# Reading a Nanobody Interface, Edit by Edit

Target, a CMP/dCMP-type deaminase domain-containing protein from Synergistota: MNKPQLILKAIKENLIPLTQKEVTAGNHVFGGLVLDKESCRVITAGSNNRQANPIYHGEIDTIQRFFADGDHPNPADCIFVASHDPCSMCISAISWAGFHEIWVLFGYDDVEKEFGMPVDIMMYKEVFGAEGATDYNKFFRKYYLKKEAAKQENAAELRKEIAEIEKLYGEMRVEDFDYPGM

Starting binder, a nanobody numbered sequentially along the chain: QVKLEESGGGSVQAGGSLRLSCAASGHESSIVIMGWFRQVPGKEREGVARILTEYSVAWYADSVRDRFTISQDNAKNTVYLQMNSLKLEDTAIYYCTLIDFLDVFGYREKRVWGQGTQVTVSS

Folding the sequences together gives this model.
Amino acid sequence: MNKPQLILKAIKENLIPLTQKEVTAGNHVFGGLVLDKESCRVITAGSNNRQANPIYHGEIDTIQRFFADGDHPNPADCIFVASHDPCSMCISAISWAGFHEIWVLFGYDDVEKEFGMPVDIMMYKEVFGAEGATDYNKFFRKYYLKKEAAKQENAAELRKEIAEIEKLYGEMRVEDFDYPGM
Amino acid sequence: QVKLEESGGGSVQAGGSLRLSCAASGHESSIVIMGWFRQVPGKEREGVARILTEYSVAWYADSVRDRFTISQDNAKNTVYLQMNSLKLEDTAIYYCTLIDFLDVFGYREKRVWGQGTQVTVSS
């Protein structure tokens, strides 16, 4: 299996079940994974935990869980996967935590699906005077999973897997879907 | 209640241009995303373009990038979709949509859909 395929499998099998549980508890759909860089074996899964603390975005929860394991691998040997494009807080936290390779399922430019995160754009512009984070810089490289999947020989198969995952995220929405309590 | 008034659809030959218009009223906040989805009968609705109006940040589907331009007139609460170099596959019903962000930190938002505007591209 190619890397995009392995990441999609990890999202479906390890991230989505956790996020489904957390949404039922009143948390948001945003989540994260840490994978071994070479094998894409799942090391950590985390999900939004706004019920406990408003800054516990999926990425923050994932980082906290990763470092809580005293035997965690070196972050530089791992991949950080975010279900949704990290905000300015989360992208900075991922960088400070020492992850250099980031994969995103739903980027800010995902016009075909809702991303509904204007506050992230507002924060970049108002607080930092910036349009957003760069995808490639001295701290990390950020890849868009859907775009990378489209480059593979089995792109048609991966598109079907992505559509199934998108349906699962769509089914997690509550009434007044628009991210209740985000 | 938010209301969307759509106009500008119609028929055009391939390679031609159309301009869609969507005027919004009744939304509660100044932080809104406006844009268009389109739908071909028997297929799922797909996003075309949208704009975060307060900051003039626009996004486009790959299939329309470089051919379509979304723009705004904030004094009129109106967005426009300029559609150039139209292709047969652009034939669809185009739905204006608005997302009204009721809380700056995004705890609540409401999505509203327009009635739809037919765009037909012929050879």

The structures and outcomes below come from a structural model; they are plausible but have not been tested in a laboratory.

The site on the target combines a loop around E112 to M117, a helix carrying P118, I121, M122, K125 and E126, and a second loop from D176 to Y179. It mixes greasy surface with several acidic residues. In the starting binder, I31, L52 and F101 pack on the target's P118, R50 packs on its F115, and F105 packs on its V119. Y55 hydrogen-bonds to E126, and R111 forms a salt bridge with E114.

Each trial edits the best design so far, called the baseline. Try answering each question before reading on.

## Trial 1: Y107H

Would the Y107H variant bind the target better or worse than the baseline? Worse, by the model's prediction, so the baseline stays as it is. Y107 sits in CDR3, where it lightly touches the target's R50 and Y179. The model finds no dependable placement for H107. Histidine keeps a ring, but a smaller and more polar one, which may suit these neighbors less well.

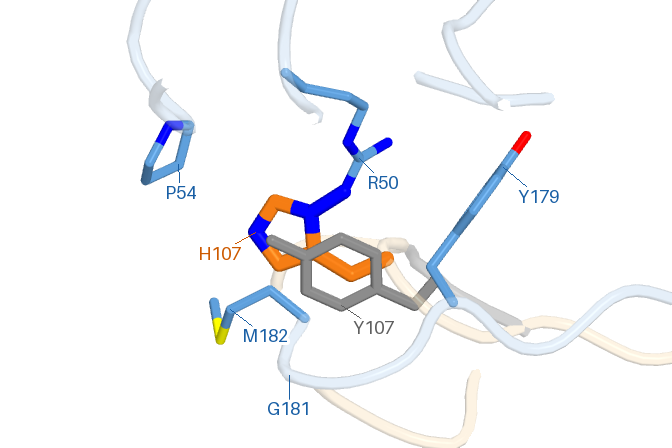
Close-up of Y107H, with the old side chain gray, the new one orange, and target residues including R50 and Y179 blue. Dashes in these pictures mark polar contacts in a single prediction; the text follows the consensus of the predictions, so the two can differ.

## Trial 2: F105W and E109A

True or false: making F105W and E109A together strengthens binding to the target? False; predicted binding is essentially unchanged, and neither edit is carried forward. Both positions are in CDR3. W105 packs on the target's V119 just as F105 did. E109 had held its negative charge close to the target's D178; A109 instead packs on F177 and pairs with it backbone to backbone. The binder also shifts in its modelled pose, and the contacts don't show why the changes balance out.

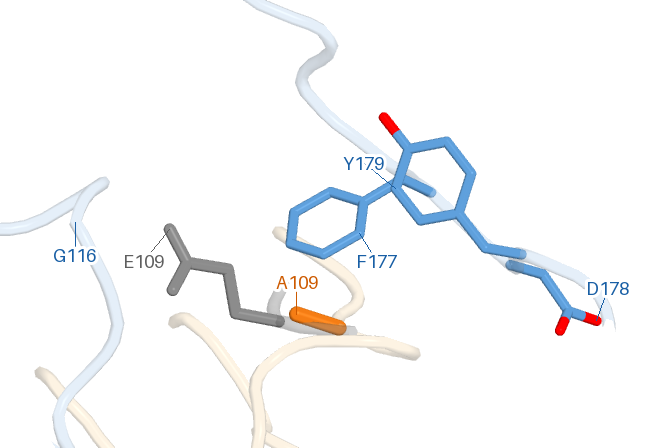
Close-up of E109A, with the target's G116, F177, D178 and Y179.

## Trial 3: L52W

A colleague thinks the L52W variant binds the target more poorly than the baseline. Is that right? Yes, your colleague agrees with the model, which predicts far weaker binding. The baseline is kept. L52, in CDR2, packs on the target's P118 and I121, while W52 has no placement the model trusts. Tryptophan is much larger than leucine, so it is probably too bulky for this spot.

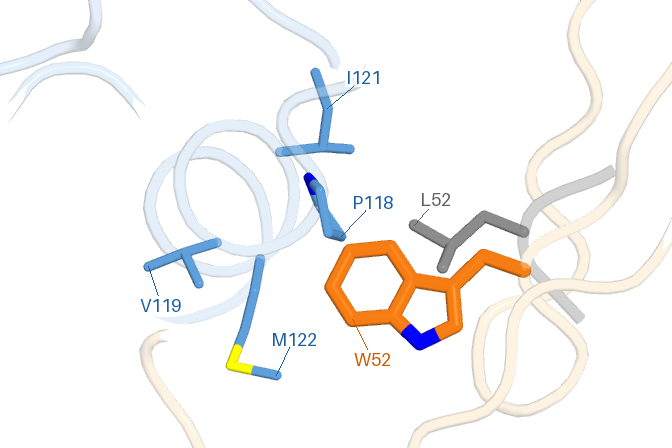
Close-up of L52W, with the target's P118, V119, I121 and M122.

## Trial 4: F105M

Suppose someone claims that the F105M variant is a better binder than the baseline. Agree or disagree? Disagree; it is predicted to bind far worse, and the edit is dropped. F105 packs its ring on the target's V119, and the model cannot place M105 reliably. Methionine is greasy too, but it isn't aromatic. Since tryptophan kept the V119 contact in trial 2, an aromatic ring is probably what helps here.

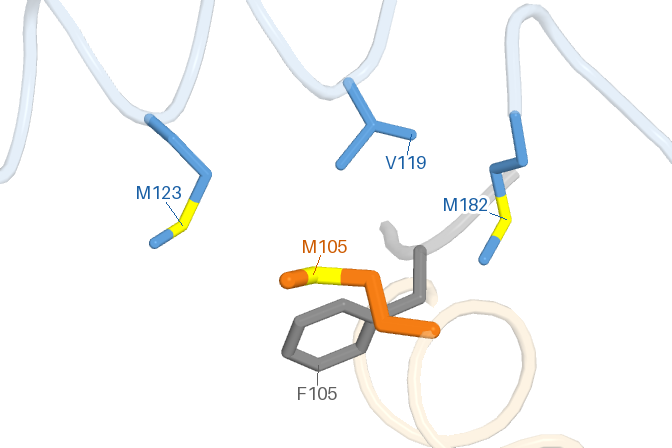
Close-up of F105M, with the target's V119, M123 and M182.

## Trial 5: I33Y, R50K and F105W

Would a variant carrying I33Y, R50K and F105W bind the target better or worse than the baseline? Better, according to the prediction, and all three edits carry forward into a new baseline. In CDR1, I33 only brushed the target's F115, whereas Y33 packs on F115 and P118. In CDR2, K50 keeps the binder's packing on F115, adds V111, and hydrogen-bonds to the backbone of F115. W105 still packs on V119, and the binder's Y107 now packs on the target's R50. The fuller contact around F115 may explain the gain, but the edits came together, so none can take the credit alone.

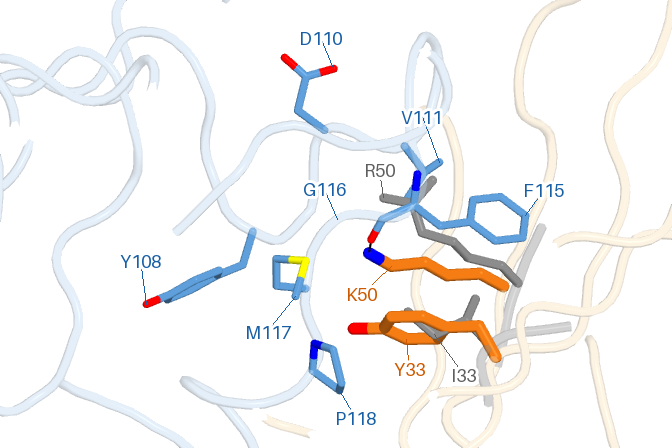
Close-up of I33Y and R50K, with target residues including V111, F115 and P118.

## Trial 6: R111Q

True or false: R111Q strengthens binding to the target? False; the model expects binding to become far weaker, and the baseline stands. R111, in CDR3, lightly touches the target's F115 in this baseline, and in the starting design it formed a salt bridge with E114. Q111 gets no trustworthy placement. Glutamine is polar but uncharged, so the likely loss is a positive charge near an acidic residue.

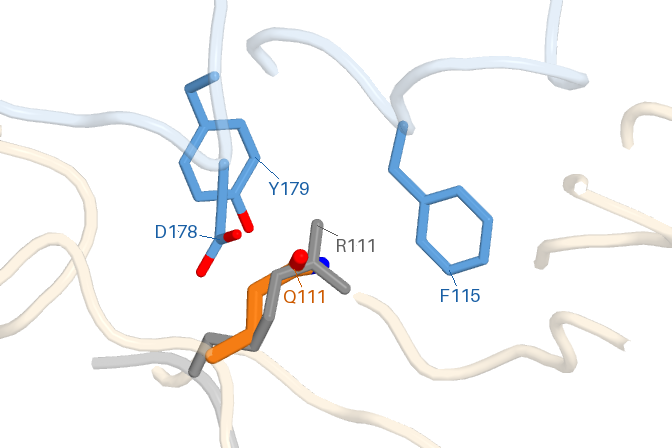
R111Q laid onto the earlier design's pose, with the target's F115, D178 and Y179.

## Trial 7: Y55R, F101V and Y107E

Is a colleague right to think that the variant with Y55R, F101V and Y107E binds the target more poorly than the baseline? Yes; predicted binding is far weaker, and none of the edits is kept. Y55, in CDR2, packs on the target's M122, K125 and E126 and hydrogen-bonds to E126. In CDR3, F101 packs on P118 and Y107 on R50. None of the replacements is placed with confidence. Three aromatic side chains vanish at once, which probably hurts, but the trial can't say which matters most.

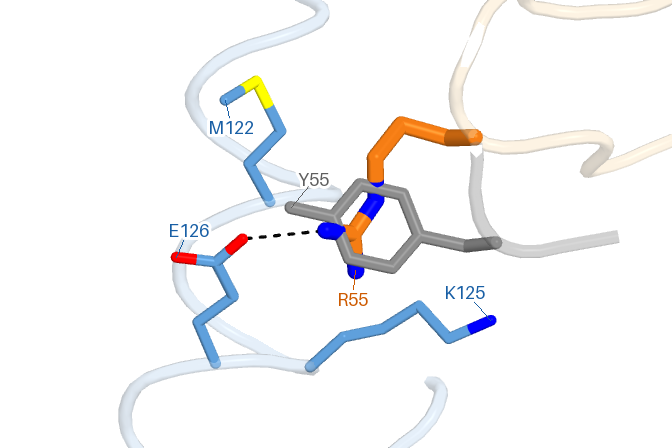
Close-up of Y55R, with the target's M122, K125 and E126.

## Trial 8: Y55E and W59M

Here is a claim: the variant with Y55E and W59M is a better binder than the baseline. Do you agree? Disagree; it is predicted to bind worse, and the baseline doesn't change. Both positions are in CDR2. E55 still packs on the target's M122 and K125, and its backbone hydrogen-bonds to K125, but its negative charge now lies close to E126. W59 packed on D109 and I121; M59 packs on Y108 and I121. Elsewhere, I31 loses P118 and K50 loses V111, while A61 gains E112. Repulsion between E55 and E126 is a plausible cause, though W59M may contribute.

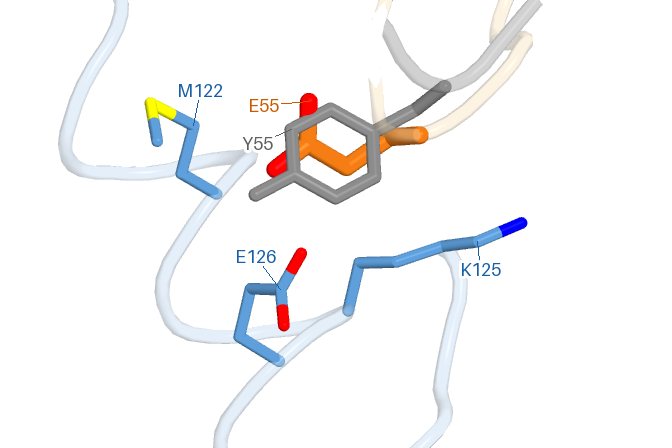
Close-up of Y55E, with the target's M122, K125 and E126.

## Trial 9: E109L

Would the E109L variant bind the target better or worse than the baseline? Worse, the model predicts, so E109 stays for now. E109 holds its negative charge near the target's D176. L109 removes that clash of charges but only grazes E175, even as Y107 picks up packing on M117. A greasy side chain probably gains little beside acidic residues.

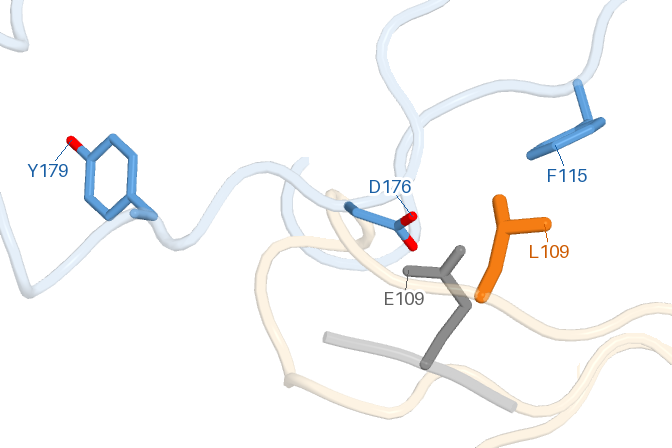
Close-up of E109L, with the target's F115, D176 and Y179.

## Trial 10: Y33G and I99E

True or false: Y33G and I99E together strengthen binding to the target? False; binding is predicted to get far weaker, and both edits are left behind. Y33 packs on the target's F115 and P118, and I99, in CDR3, packs on F115 as well. Neither replacement has a reliable modelled position. Glycine has no side chain to pack and glutamate is charged, so the pair probably strips greasy contact from F115. Their separate shares are unknown.

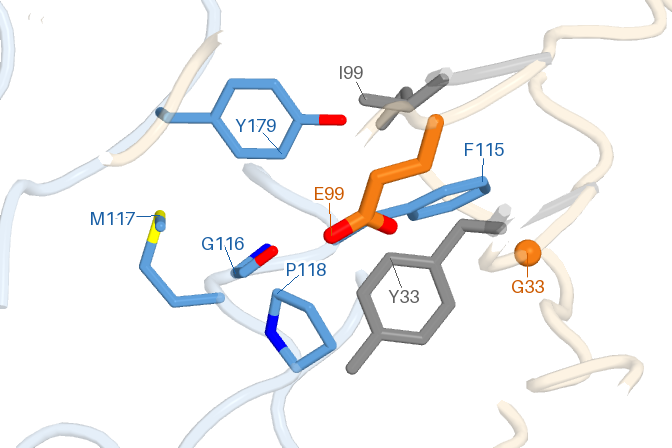
Y33G and I99E laid onto the earlier design's pose, with target residues including F115, P118 and Y179.

## Trial 11: W59N and E109A

A colleague expects the variant with W59N and E109A to bind the target more poorly than the baseline. Do you share that opinion? The model doesn't; it predicts stronger binding, and both edits join the new baseline. W59 packed on the target's D109 and I121. N59 hydrogen-bonds to D109 instead, and V57 takes up packing on I121. A109 lightly touches F177 and D178, with no negative charge left to face D176. A polar partner for D109 and relief from like charge could both help, but this trial doesn't separate them.

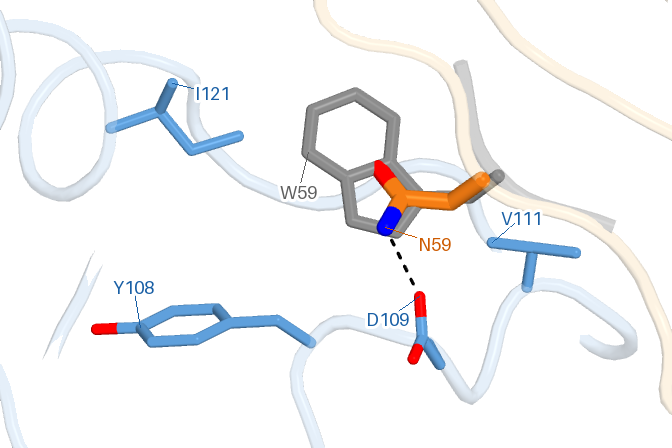
Close-up of W59N, with the target's Y108, D109, V111 and I121.

## Trial 12: D100E

Someone claims that the D100E variant is a better binder than the baseline. Agree or disagree? Agree; it is predicted to bind better, and E100 enters the new baseline. Yet neither D100 nor E100, in CDR3, has a steady contact with the target. The changes appear nearby: V104 packs on the target's V119, and G106 pairs backbone to backbone with D178 and Y179. Both side chains are acidic and glutamate is only slightly longer, so the contacts don't reveal how the edit brings this about.

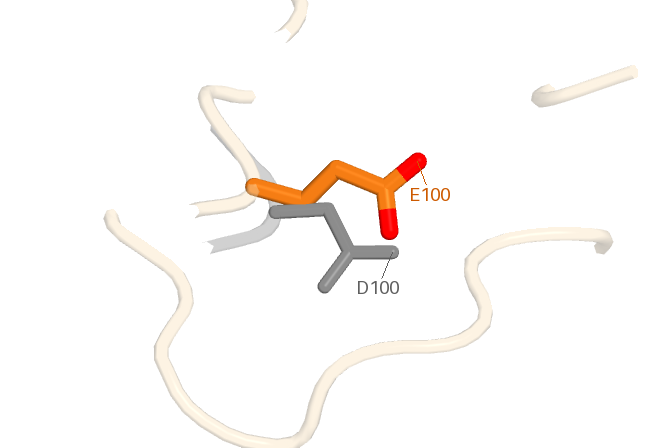
Close-up of D100E, where no target residue is close enough to be drawn.

## Trial 13: F101L

Would the F101L variant bind the target better or worse than the baseline? Far worse, by prediction, and F101 is retained. F101 packs on the target's P118 and Y179. L101 packs on P118 and M122, losing Y179, and the whole pose shifts. I31 lets go of P118 and M122, and L52 lets go of P118. K50 does gain a hydrogen bond to the backbone of Y108. Leucine is greasy but has no aromatic ring, which is probably what Y179 misses.

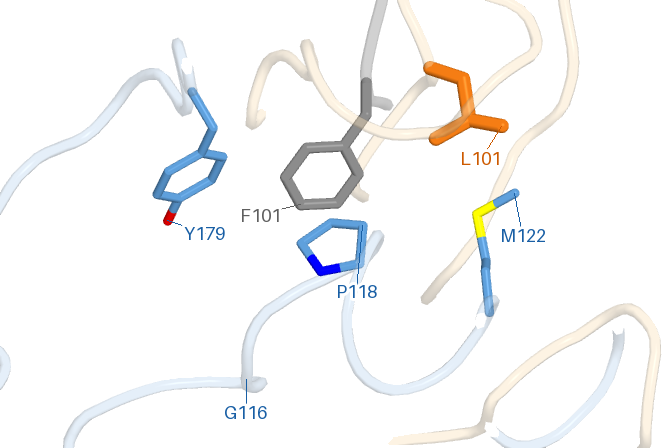
Close-up of F101L, with the target's G116, P118, M122 and Y179.

## Trial 14: M34I, T97V and I99M

True or false: M34I, T97V and I99M together strengthen binding to the target? False; the model predicts weaker binding, and the baseline remains. I34 brushes the target's F115 as M34 did, and V97 packs on F115 as T97 did. M99 differs: I99 packed on F115 and Y179, but M99 only skims F115. V104 also loses V119, and G106 loses its backbone bonds to D178 and Y179. I99M shows the clearest local loss, but no variant tests it alone.

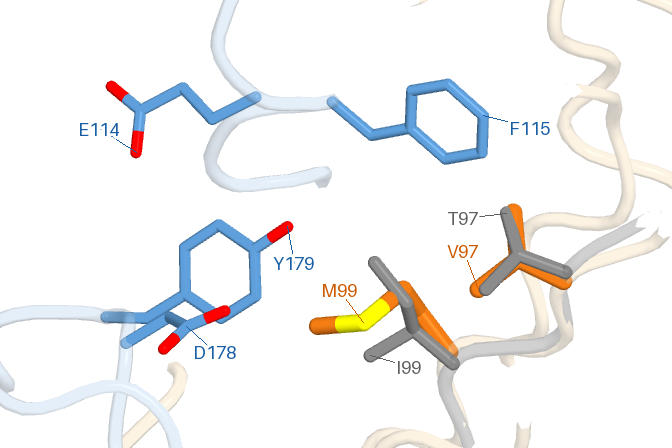
Close-up of T97V and I99M, with the target's E114, F115, D178 and Y179.

## Trial 15: Y33I

Your colleague says the Y33I variant binds the target more poorly than the baseline. Correct? Yes; predicted binding is far weaker, and Y33 stays. Y33 packs on the target's F115 and P118 and hydrogen-bonds to the backbone of M117. I33 keeps only the F115 packing. Contacts also disappear from I31 to P118, N59 to D109, and V104 to V119. Isoleucine is greasy but cannot make a side-chain hydrogen bond, a likely part of the loss.

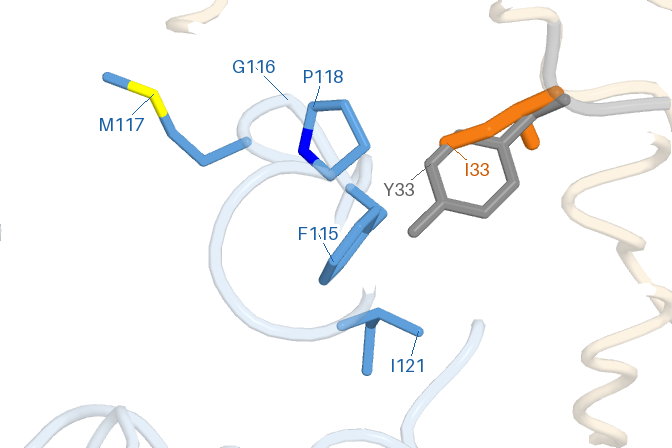
Close-up of Y33I, with target residues including F115, M117 and P118.

## Trial 16: Y55V

Consider the claim that the Y55V variant is a better binder than the baseline. Agree? Disagree; it is expected to bind far worse, and the edit is set aside. V55 still packs on the target's M122 and K125 but loses both packing and hydrogen bond at E126. N59 loses its bond to D109, and I99 and F101 lose Y179. New contacts from W105 to M123 and Y107 to H28 don't appear to compensate. Valine is small and nonpolar, so it probably can't replace tyrosine's mix of ring and polar group.

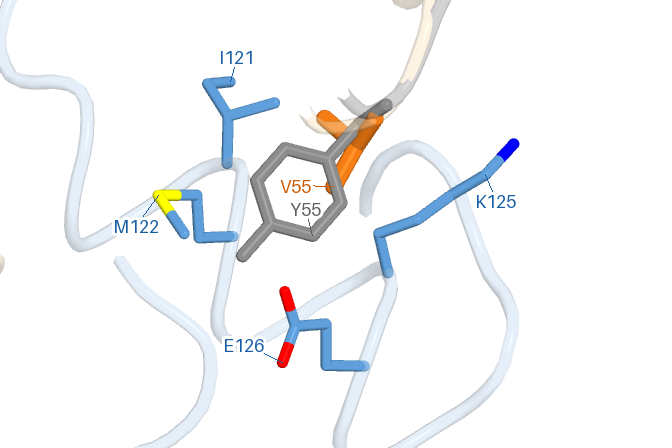
Close-up of Y55V, with the target's I121, M122, K125 and E126.

## Trial 17: G35A, K50H and R108L

Would the variant with G35A, K50H and R108L bind the target better or worse than the baseline? Far worse, the model predicts, and all three edits are discarded. K50 packs on the target's V111 and F115 and hydrogen-bonds to the backbone of F115; H50 only grazes V111 and E114. A35 and L108 have no steady target contact, where G35 and R108 had slight ones. The pose shifts, and Y33 and F37 both lose F115. Losing K50's hold on F115 may matter most, but the edits aren't separated.

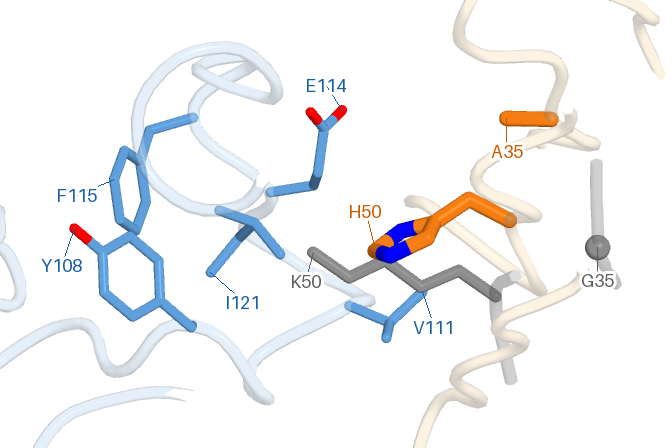
Close-up of G35A and K50H, with target residues including V111, E114 and F115.

## Trial 18: Y33K

True or false: Y33K strengthens binding to the target? False; predicted binding is far weaker, and the baseline is unchanged. K33 does form a salt bridge with the target's E114. In exchange it gives up packing on F115 and P118 and the hydrogen bond to the backbone of M117. F37 also loses K113 and F115, and E44 loses its salt bridge with K113. A single charge pair probably can't replace an aromatic side chain at this greasy spot.

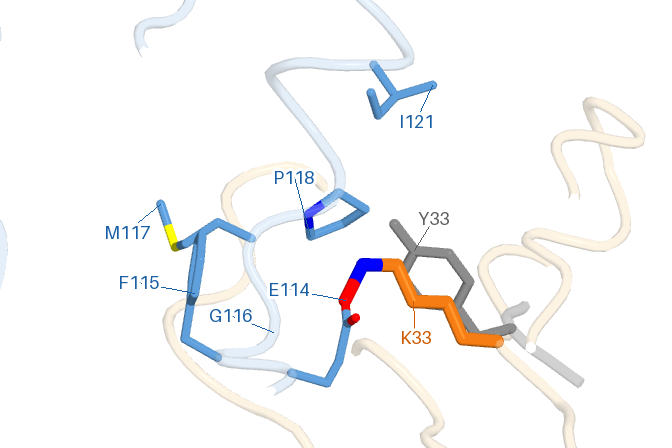
Close-up of Y33K, with target residues including E114, F115, M117 and P118.

## The best design

The best design is the one reached in trial 12. It carries I33Y, R50K, F105W, W59N, E109A and D100E, and is predicted to bind far better than the start.

Final binder: QVKLEESGGGSVQAGGSLRLSCAASGHESSIVYMGWFRQVPGKEREGVAKILTEYSVANYADSVRDRFTISQDNAKNTVYLQMNSLKLEDTAIYYCTLIEFLDVWGYRAKRVWGQGTQVTVSS

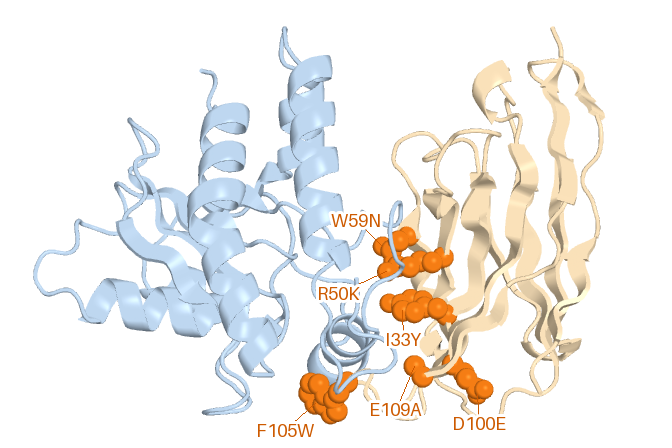
The whole final complex, with the target pale blue, the binder pale orange, and side chains that differ from the start as orange spheres.

## What this target wants from a binder

The predictions favor an aromatic, hydrogen-bonding side chain at two positions. Y33 serves the target's F115, P118 and M117, and neither isoleucine nor lysine replaces it. Y55 serves M122, K125 and E126, where valine falls short and a negative charge looks risky.

They also favor greasy side chains of the right shape. Leucine suits position 52, facing P118 and I121, while tryptophan does not. Phenylalanine suits 101, between P118 and Y179. Position 105, against V119, accepts phenylalanine or tryptophan but not methionine. Tyrosine is preferred over histidine at 107.

Around the acidic residues, R111 should keep its positive charge near E114. K50 looks valuable beside F115, and N59 beside D109, though both arrived with other edits. At 109, alanine appears in a better design only alongside N59, and leucine alone does worse, so removing the negative charge is not enough by itself. Glutamate at 100 is favored for reasons the contacts leave open.

Above all, the predictions advise against trading the packing around F115 and P118 for a lone charge, and against placing negative charge beside E126.